The starting design is a 92-residue minibinder that lays several β-strands and their neighboring loops against a helical patch on its target, the molybdopterin binding motif protein CinA. All structures here are computer models, and every binding outcome is predicted from them rather than measured.

Target sequence: MPIIEQTLGKLLLEHKLTIGTVESATGGLTAARIISVPGASVYCMGGIIAYHNEIKMSLAGVNYATLLAYGAVSSQVAEQMATGGRKALGVDICLSDTGIAGPDGGTEDKPVGLYYIGLATPKGIWNRKFVFKGERNQTREAAVIASLEWVVEILSR

Starting binder: DDDGYTLVVVVLDENGKIVIVQKYDAKEWKKLKVDDDDDDDDSETYDLSFKGIDPDATYTIKMALPSAKGGPKGPTRVKVKNPQHVKVRRKK

Predicted starting complex, target first:
């Protein structure tokens, strides 16, 4: 089976689309996975590691009112990160993530392993919610794979 | 010291959507503080008013003074019915 980042790269080339990321809990792993494919500079413009809320606001355009209302780990923040990243990076497609990798940081309402993945394209803005099992880096890797699979799904329709 | 900070207040409807955002600079929000008889040094109470809301609905009010680092600083959450004029306590 082809690896997901190779499939993604092929589809982006075929559709003549560019991609970038705004990453929080994944810490740049999504962009790193995308660029592991030789020739990815044709379609991957880069990413922003928006690990602190200040960076989400200043570089990805996340609104303070949104952070106050919903917290950083929310569908609303994931969508704003993706929307702002699409504009800031000048890309067709922007993926984002915000989540609780653990082992600490969970609450009853927002458990460890909770991630929101955002997606912004010329057609719209969406989010997906996951609660991944595993240790800190396992959930971060799961979020990377889920992110790339989502774009492959969209582009394969 | 909070002299340079903006007070941000959001009002959420029952569906969790933001319906009002109010921002107050330091001159404005200091006038909204009320003297309470509570000896708790960890909080401040504000006299807030809102327009254009349904008097029969329930809303959630959140408020904070943003810092230069790390985003919202200790939001206060209060569910109120008919919050056209309310006293809201913010923990410092």
């Amino acid at each position: 089976m082809p690896i997901i980042e190779q499939t993604l790269g092929k589809l982006l080339l075929e559709h003549k689309l560019t991609i970038g990321t705004v990453e929080s809990a994944t810490g740049g792993l999504t962009a790193a996975r995308i660029i592991s494919v030789p020739g990815a500079s044709v379609y991957c413009m880069g990413g922003i590691i928006a690990y602190h809320n200040e960076i989400k606001m200043s570089l990805a355009g996340v609104n303070y009112a949104t952070l106050l209302a919903y917290g950083a780990v929310s569908s609303q923040v994931a969508e704003q990160m993706a929307t702002g990243g699409r504009k800031a990076l000048g890309v067709d497609i922007c993926l984002s993530d915000t989540g609780i990798a653990g082992p600490d940081g969970g609450t009853e309402d927002k458990p460890v392993g909770l991630y929101y993945i955002g997606l912004a394209t010329p057609k719209g803005i969406w989010n997906r919610k996951f609660v991944f099992k595993g240790e800190r880096n396992q959930t971060r890797e799961a979020a990377v794979i889920a992110s790339l699979e989502w774009v492959v799904e969209i582009l394969s329709r | 010291d909070d002299d340079g900070y903006t007070l941000v207040v959001v009002v959420l409807d029952e569906n969790g959507k933001i319906v009002i955002v109010q921002k107050y600079d330091a001159k404005e929000w200091k006038k909204l503080k009320v003297d309470d008889d509570d000896d708790d040094d960890d909080s401040e109470t504000y006299d807030l008013s809102f327009k254009g809301i349904d008097p029969d609905a329930t809303y959630t009010i959140k408020m904070a003074l943003p810092s230069a680092k790390g985003g919202p600083k200790g939001p206060t959450r209060v569910k109120v019915k008919n919050p056209q004029h309310v006293k809201v306590r913010r923990k410092k």

The patch centers on target Tyr64, Ala65, Leu68, Ala69 and Tyr70. The binder covers it with Val8, Val10, Leu12, Ile18, Val21, Ala64, Pro66, Pro72 and Pro75, while its Gly16 and Ile18 make backbone hydrogen bonds to target Tyr70. Binder Lys62 lies across target Leu68 and Ala69 and hydrogen-bonds to the Ala69 backbone. Each candidate is built on, and compared with, the best design so far, called the baseline.

Upon p.Lys62His, p.Pro66Lys and p.Lys69Arg, the complex is predicted to form far less readily. In the baseline, binder Pro66 rests on target Tyr64 and binder Lys69 grazes target Glu54. The candidate has no reliable pose. Histidine may fall short of lysine's hydrogen bond, but the loss cannot be assigned to one edit.

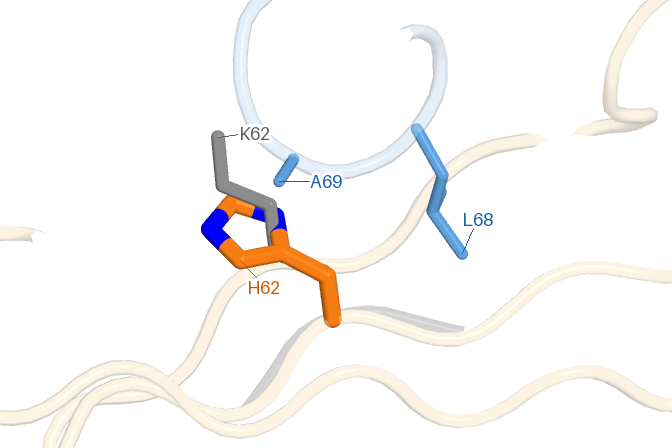
Binder p.Lys62His is overlaid on the baseline pose, with the old side chain gray, the new one orange, and target Leu68 and Ala69 blue. The close-ups each come from a single predicted structure, whose polar contacts are dashed; the text follows the consensus of the predictions, so the two can differ.

Here p.Ile18Val, p.Lys62Met and p.Met63Trp sharply lower predicted binding, leaving the new contacts uncertain. Valine offers less surface to target Ala69 and Tyr70, methionine cannot donate lysine's hydrogen bond, and tryptophan adds bulk where the binder only brushes target Leu68. Any of these could contribute.

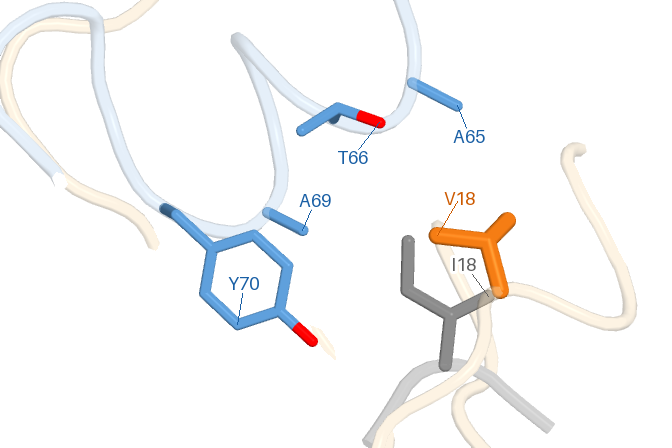
Binder p.Ile18Val is shown with target Ala65, Thr66, Ala69 and Tyr70.

For p.Lys17Leu with p.Lys62Arg, the affinity prediction is a decline from the baseline. Binder position 17 skims target Tyr70 either way. Arginine keeps the charge and the packing against target Leu68 and Ala69 but loses the backbone hydrogen bond, which suggests that lysine's geometry matters beyond its charge.

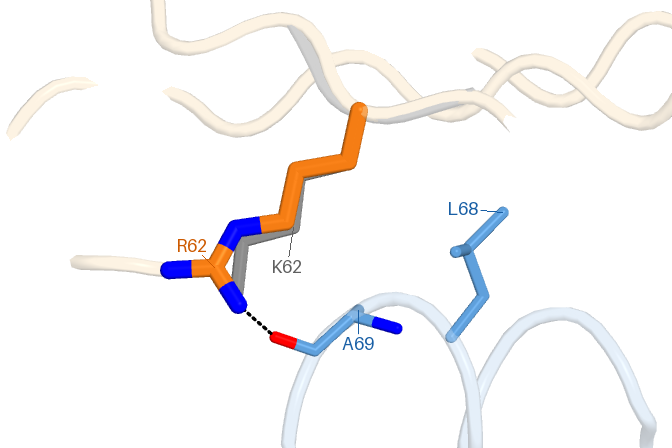
Binder p.Lys62Arg is shown with target Leu68 and Ala69.

The computed affinity of the p.Lys17Arg, p.Lys62Glu and p.Ala64Ser candidate comes out far behind the baseline. No dependable pose emerges. Glutamate cannot donate a hydrogen bond to the target Ala69 carbonyl, and serine puts a hydroxyl where alanine meets target Leu68, so both are plausible liabilities.

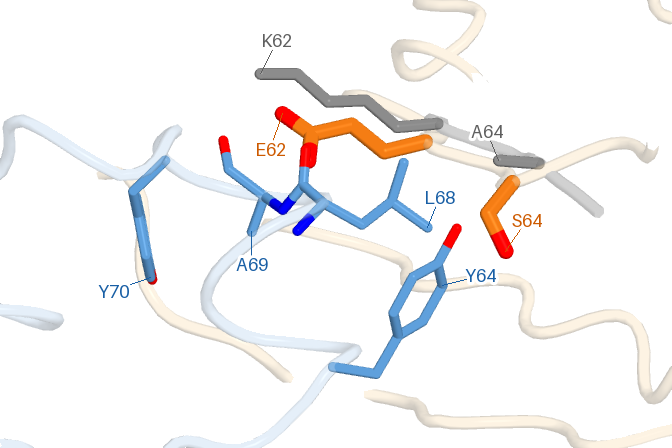
Binder p.Lys62Glu and p.Ala64Ser are overlaid on the baseline pose beside target Tyr64, Leu68, Ala69 and Tyr70.

The predicted outcome of p.Val8Tyr and p.Lys62Glu for target engagement is a large loss, with no settled placement. Binder Val8 normally fits against target Tyr64 and Leu68, where a tyrosine ring may be too big. The charge reversal could also account for the result.

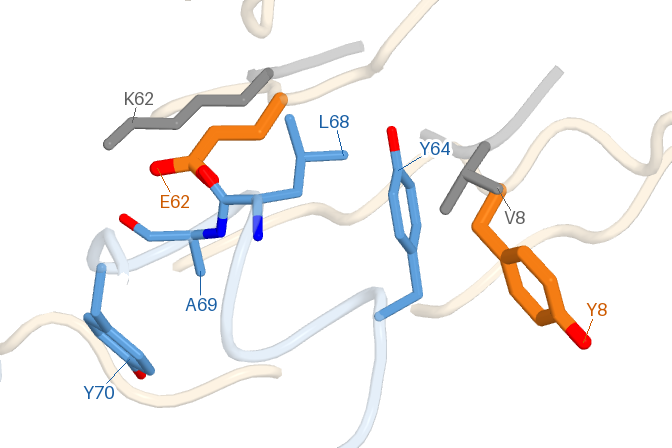
Binder p.Val8Tyr and p.Lys62Glu are overlaid on the baseline pose beside target Tyr64, Leu68, Ala69 and Tyr70.

Upon p.Lys62Gln and p.Leu65Lys, the complex is expected to form much less readily, and its geometry is unresolved. Glutamine can donate a hydrogen bond but may not reach target Ala69. Binder Leu65 hardly meets target Tyr64, so any cost of lysine there might come through the binder's own fold.

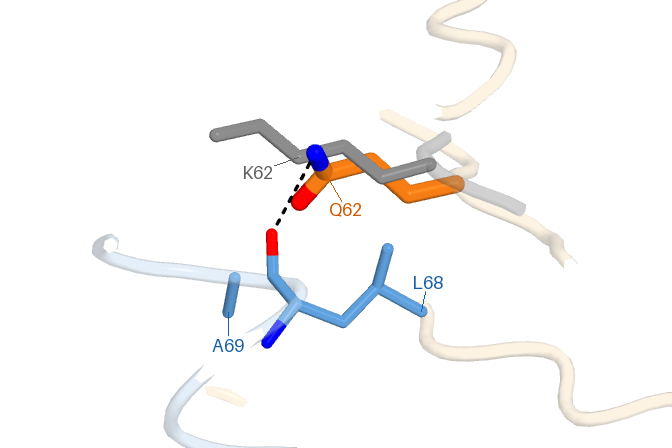
Binder p.Lys62Gln is shown with target Leu68 and Ala69.

Here p.Leu12Glu and p.Lys62Val greatly lower modelled binding and leave no trustworthy pose. Glutamate puts charge where leucine covers target Ala69 and Tyr70, and valine's side chain cannot hydrogen-bond. Both probably weaken the same end of the interface.

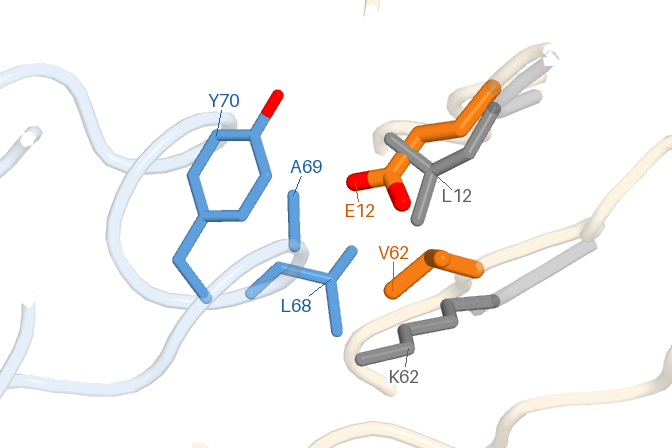
Binder p.Lys62Val and p.Leu12Glu are overlaid on the baseline pose beside target Leu68, Ala69 and Tyr70.

For p.Leu12Thr with p.Lys62Ile, the affinity prediction is a steep decline. Binder Thr12 loses target Tyr70 and only grazes Ala69, while binder Ile62 keeps lysine's packing without its hydrogen bond. Binder Arg77 now bonds to the target Ala69 backbone, apparently without making up for those losses.

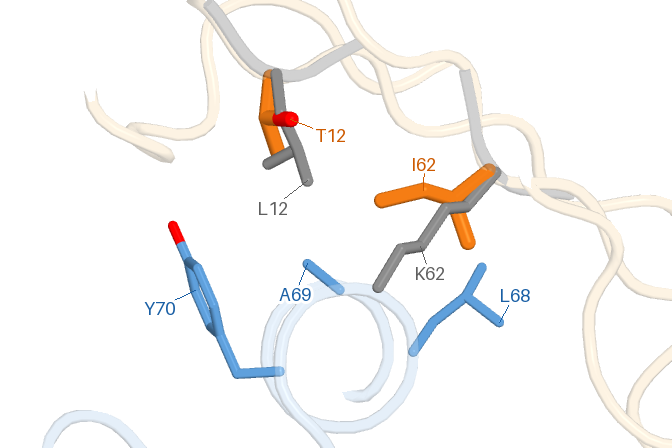
Binder p.Lys62Ile and p.Leu12Thr are shown with target Leu68, Ala69 and Tyr70.

The predicted affinity of the p.Ala57Lys, p.Gly71Arg and p.Pro75Lys candidate comes out ahead of the baseline. Binder Gly71 only brushes target Asn53, Met57 and Tyr64, whereas arginine reaches target Glu54 and forms a salt bridge. That is the likeliest source of the gain, though it is not tested alone. Binder position 57 makes no steady contact either way, and position 75 stays against target Leu68. Elsewhere, binder Val8 gains target Ala65 and binder Leu12 loses target Ala69. All three edits carry forward.

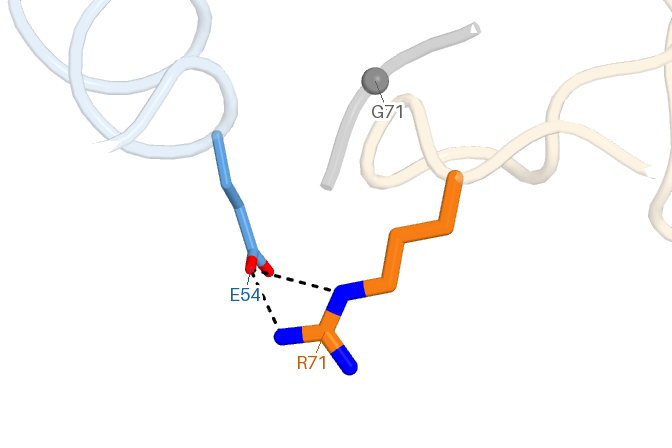
Binder p.Gly71Arg is shown with target Glu54, with the old binder overlaid on the new pose.

The computed outcome of p.Ile18Leu and p.Asp25Asn for target engagement is an improvement. Binder Leu18 retains the packing against target Ala69 and Tyr70 and the backbone hydrogen bond, while position 25 stays off the interface. Binder Leu12 and Gly16 lose their hold on target Tyr70, so the contacts do not explain the gain. Both edits join the baseline.

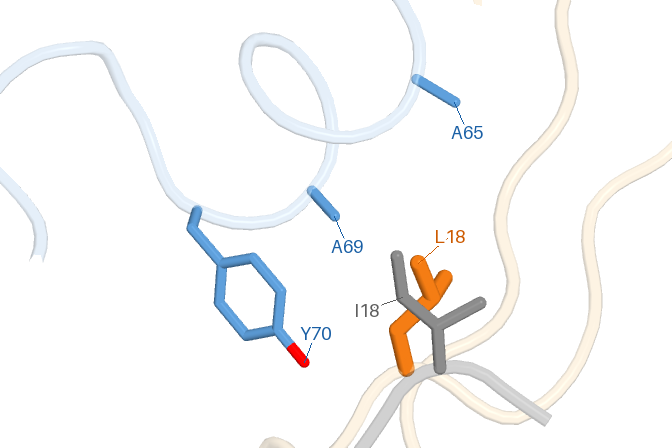
Binder p.Ile18Leu is shown with target Ala65, Ala69 and Tyr70.

Upon p.Asp13Asn, p.Ile53Val and p.Pro72Ser, the complex is predicted to form less readily. Binder positions 13 and 53 have no lasting target contact, and position 72 now only skims target Tyr64, as either proline or serine. Losing proline might loosen the loop carrying binder Arg71, but the contacts show no cause.

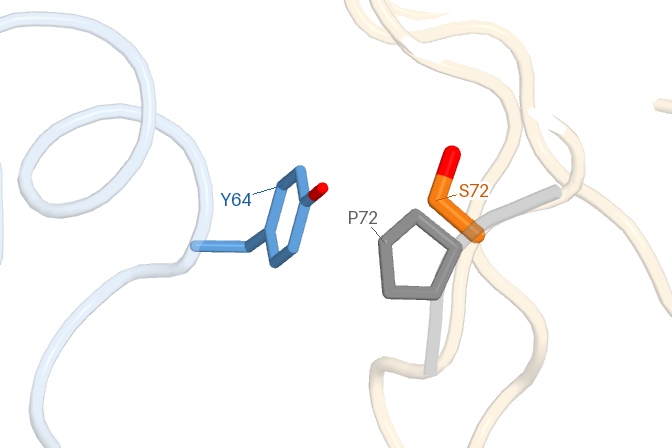
Binder p.Pro72Ser is shown with target Tyr64.

Here p.Asp40Thr and p.Arg89Leu lower predicted binding. Neither binder site, one in a loop and one in a strand, steadily touches the target before or after, so the interface offers no explanation.

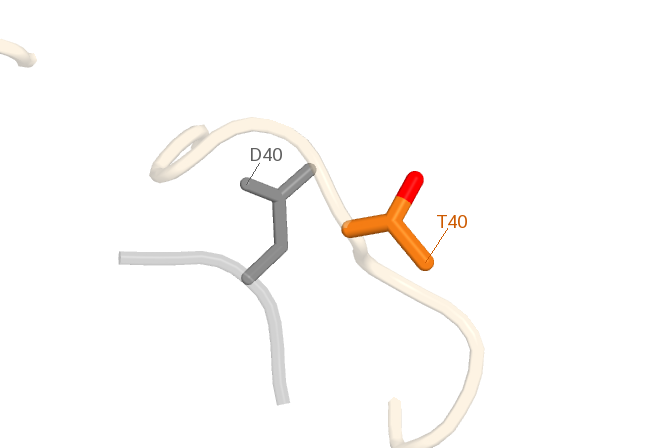
Binder p.Asp40Thr is shown with no target residue near enough to draw.

For p.Leu12Ala, p.Lys17Phe and p.Lys62Phe, the affinity prediction is a large decline, with no credible pose. In this baseline binder Leu12 again rests on target Ala69, which alanine may be too short to reach. Phenylalanine at binder position 62 also trades a flexible hydrogen-bond donor for a rigid ring.

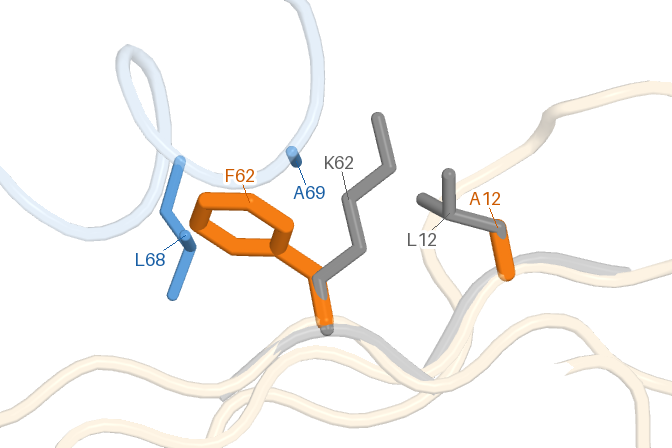
Binder p.Lys62Phe and p.Leu12Ala are overlaid on the baseline pose beside target Leu68 and Ala69.

The modelled affinity of the p.Val10Ala, p.Leu18Glu and p.Gly70Val candidate comes out far behind the baseline, and its placement is uncertain. Binder Val10 spans target Ala65, Leu68 and Ala69, so trimming it may leave a central gap. Glutamate brings charge to the packing against target Ala69 and Tyr70, and valine may strain the binder loop near target Met57 and Tyr64.

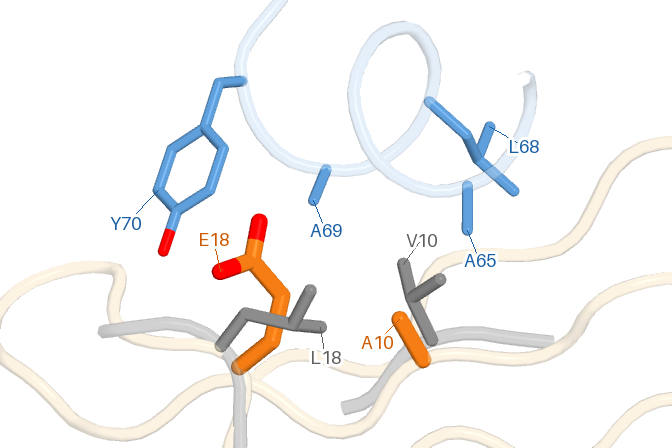
Binder p.Leu18Glu and p.Val10Ala are overlaid on the baseline pose beside target Ala65, Leu68, Ala69 and Tyr70.

The expected outcome of p.Met63Trp and p.Lys69Arg for target engagement is a loss. Binder position 63 only brushes target Leu68 with either side chain. Binder Lys69 lies against target Glu54 in this baseline, and arginine gives up that contact despite having the same charge. This may outweigh the packing that binder Lys75 regains against target Leu68, though the tryptophan could also be responsible.

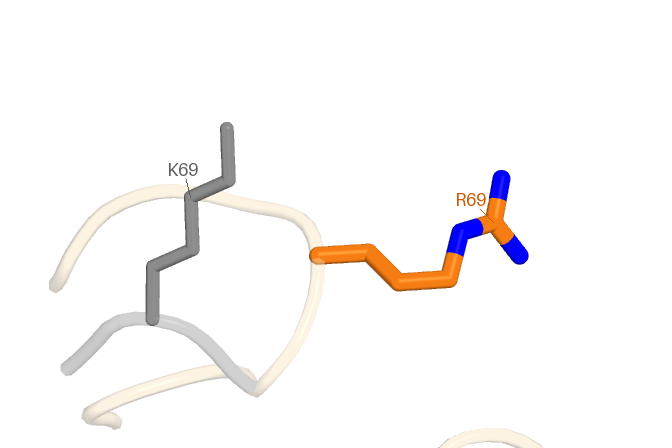
Binder p.Lys69Arg is shown with the old binder overlaid on the new pose and no target residue near enough to draw.

Upon p.Leu18Gln, p.Ala64Met and p.Pro66Met, the complex is predicted to form far less readily, with no clear arrangement. Glutamine makes the contact with target Ala69 and Tyr70 more polar. Binder Ala64 sits against target Tyr64 and Leu68, and binder Pro66 against that same tyrosine, so long methionines may crowd a close fit.

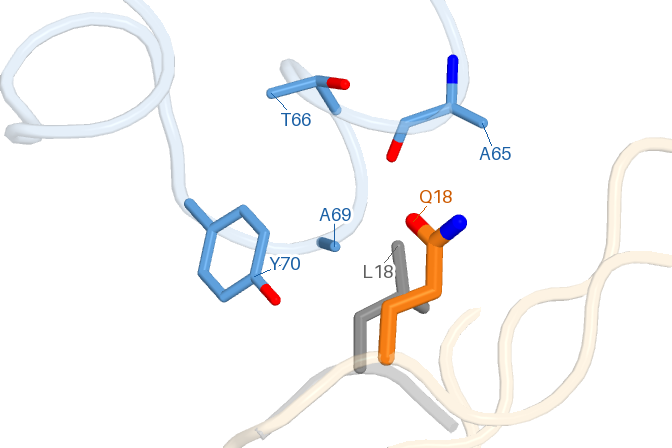
Binder p.Leu18Gln is shown with target Ala65, Thr66, Ala69 and Tyr70.

Here p.Ala64Trp, p.Lys69Leu and p.Lys75Asp sharply lower computed binding, and the binder cannot be placed reliably. Tryptophan probably overfills the space beside target Tyr64 and Leu68. Leucine removes a positive charge next to target Glu54, while aspartate reverses one at a site that only grazes target Tyr64.

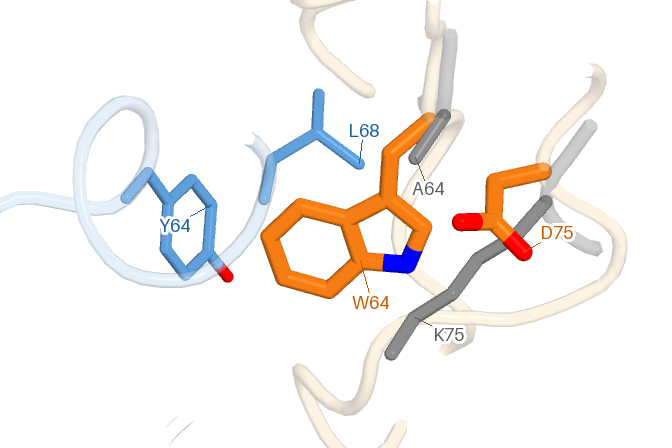
Binder p.Ala64Trp and p.Lys75Asp are shown with target Tyr64 and Leu68.

The best design overall carries p.Ile18Leu, p.Asp25Asn, p.Ala57Lys, p.Gly71Arg and p.Pro75Lys. It is predicted to bind far better than the start, with a confidently modelled interface.

Final binder: DDDGYTLVVVVLDENGKLVIVQKYNAKEWKKLKVDDDDDDDDSETYDLSFKGIDPDKTYTIKMALPSAKGRPKGKTRVKVKNPQHVKVRRKK

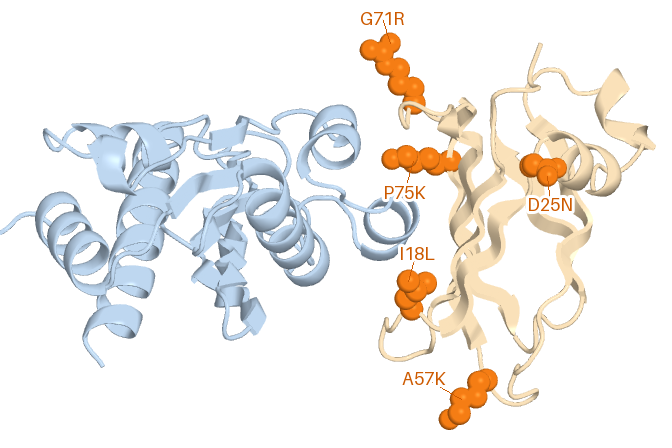
The final complex shows the target in pale blue, the binder in pale orange, and side chains changed from the start as orange spheres.

For this target, the predictions favor a compact nonpolar face over target Tyr64, Ala65, Leu68 and Ala69, supplied by binder Val8, Val10, Val21, Ala64 and Pro66. Binder Leu12 and Leu18 extend it over target Ala69, with Leu18 also packing against and hydrogen-bonding to target Tyr70. They favor lysine at binder position 62, where it both packs and bonds to the target backbone. Every candidate replacing it fares worse, though each carries other edits too. Beside target Glu54, they favor binder Arg71 for its salt bridge, with Lys69 alongside. As far as combined edits can show, the things to avoid are bulk at binder positions 8, 64 and 66, smaller or polar side chains at 10, 12 and 18, and the assumption that lysine and arginine are interchangeable.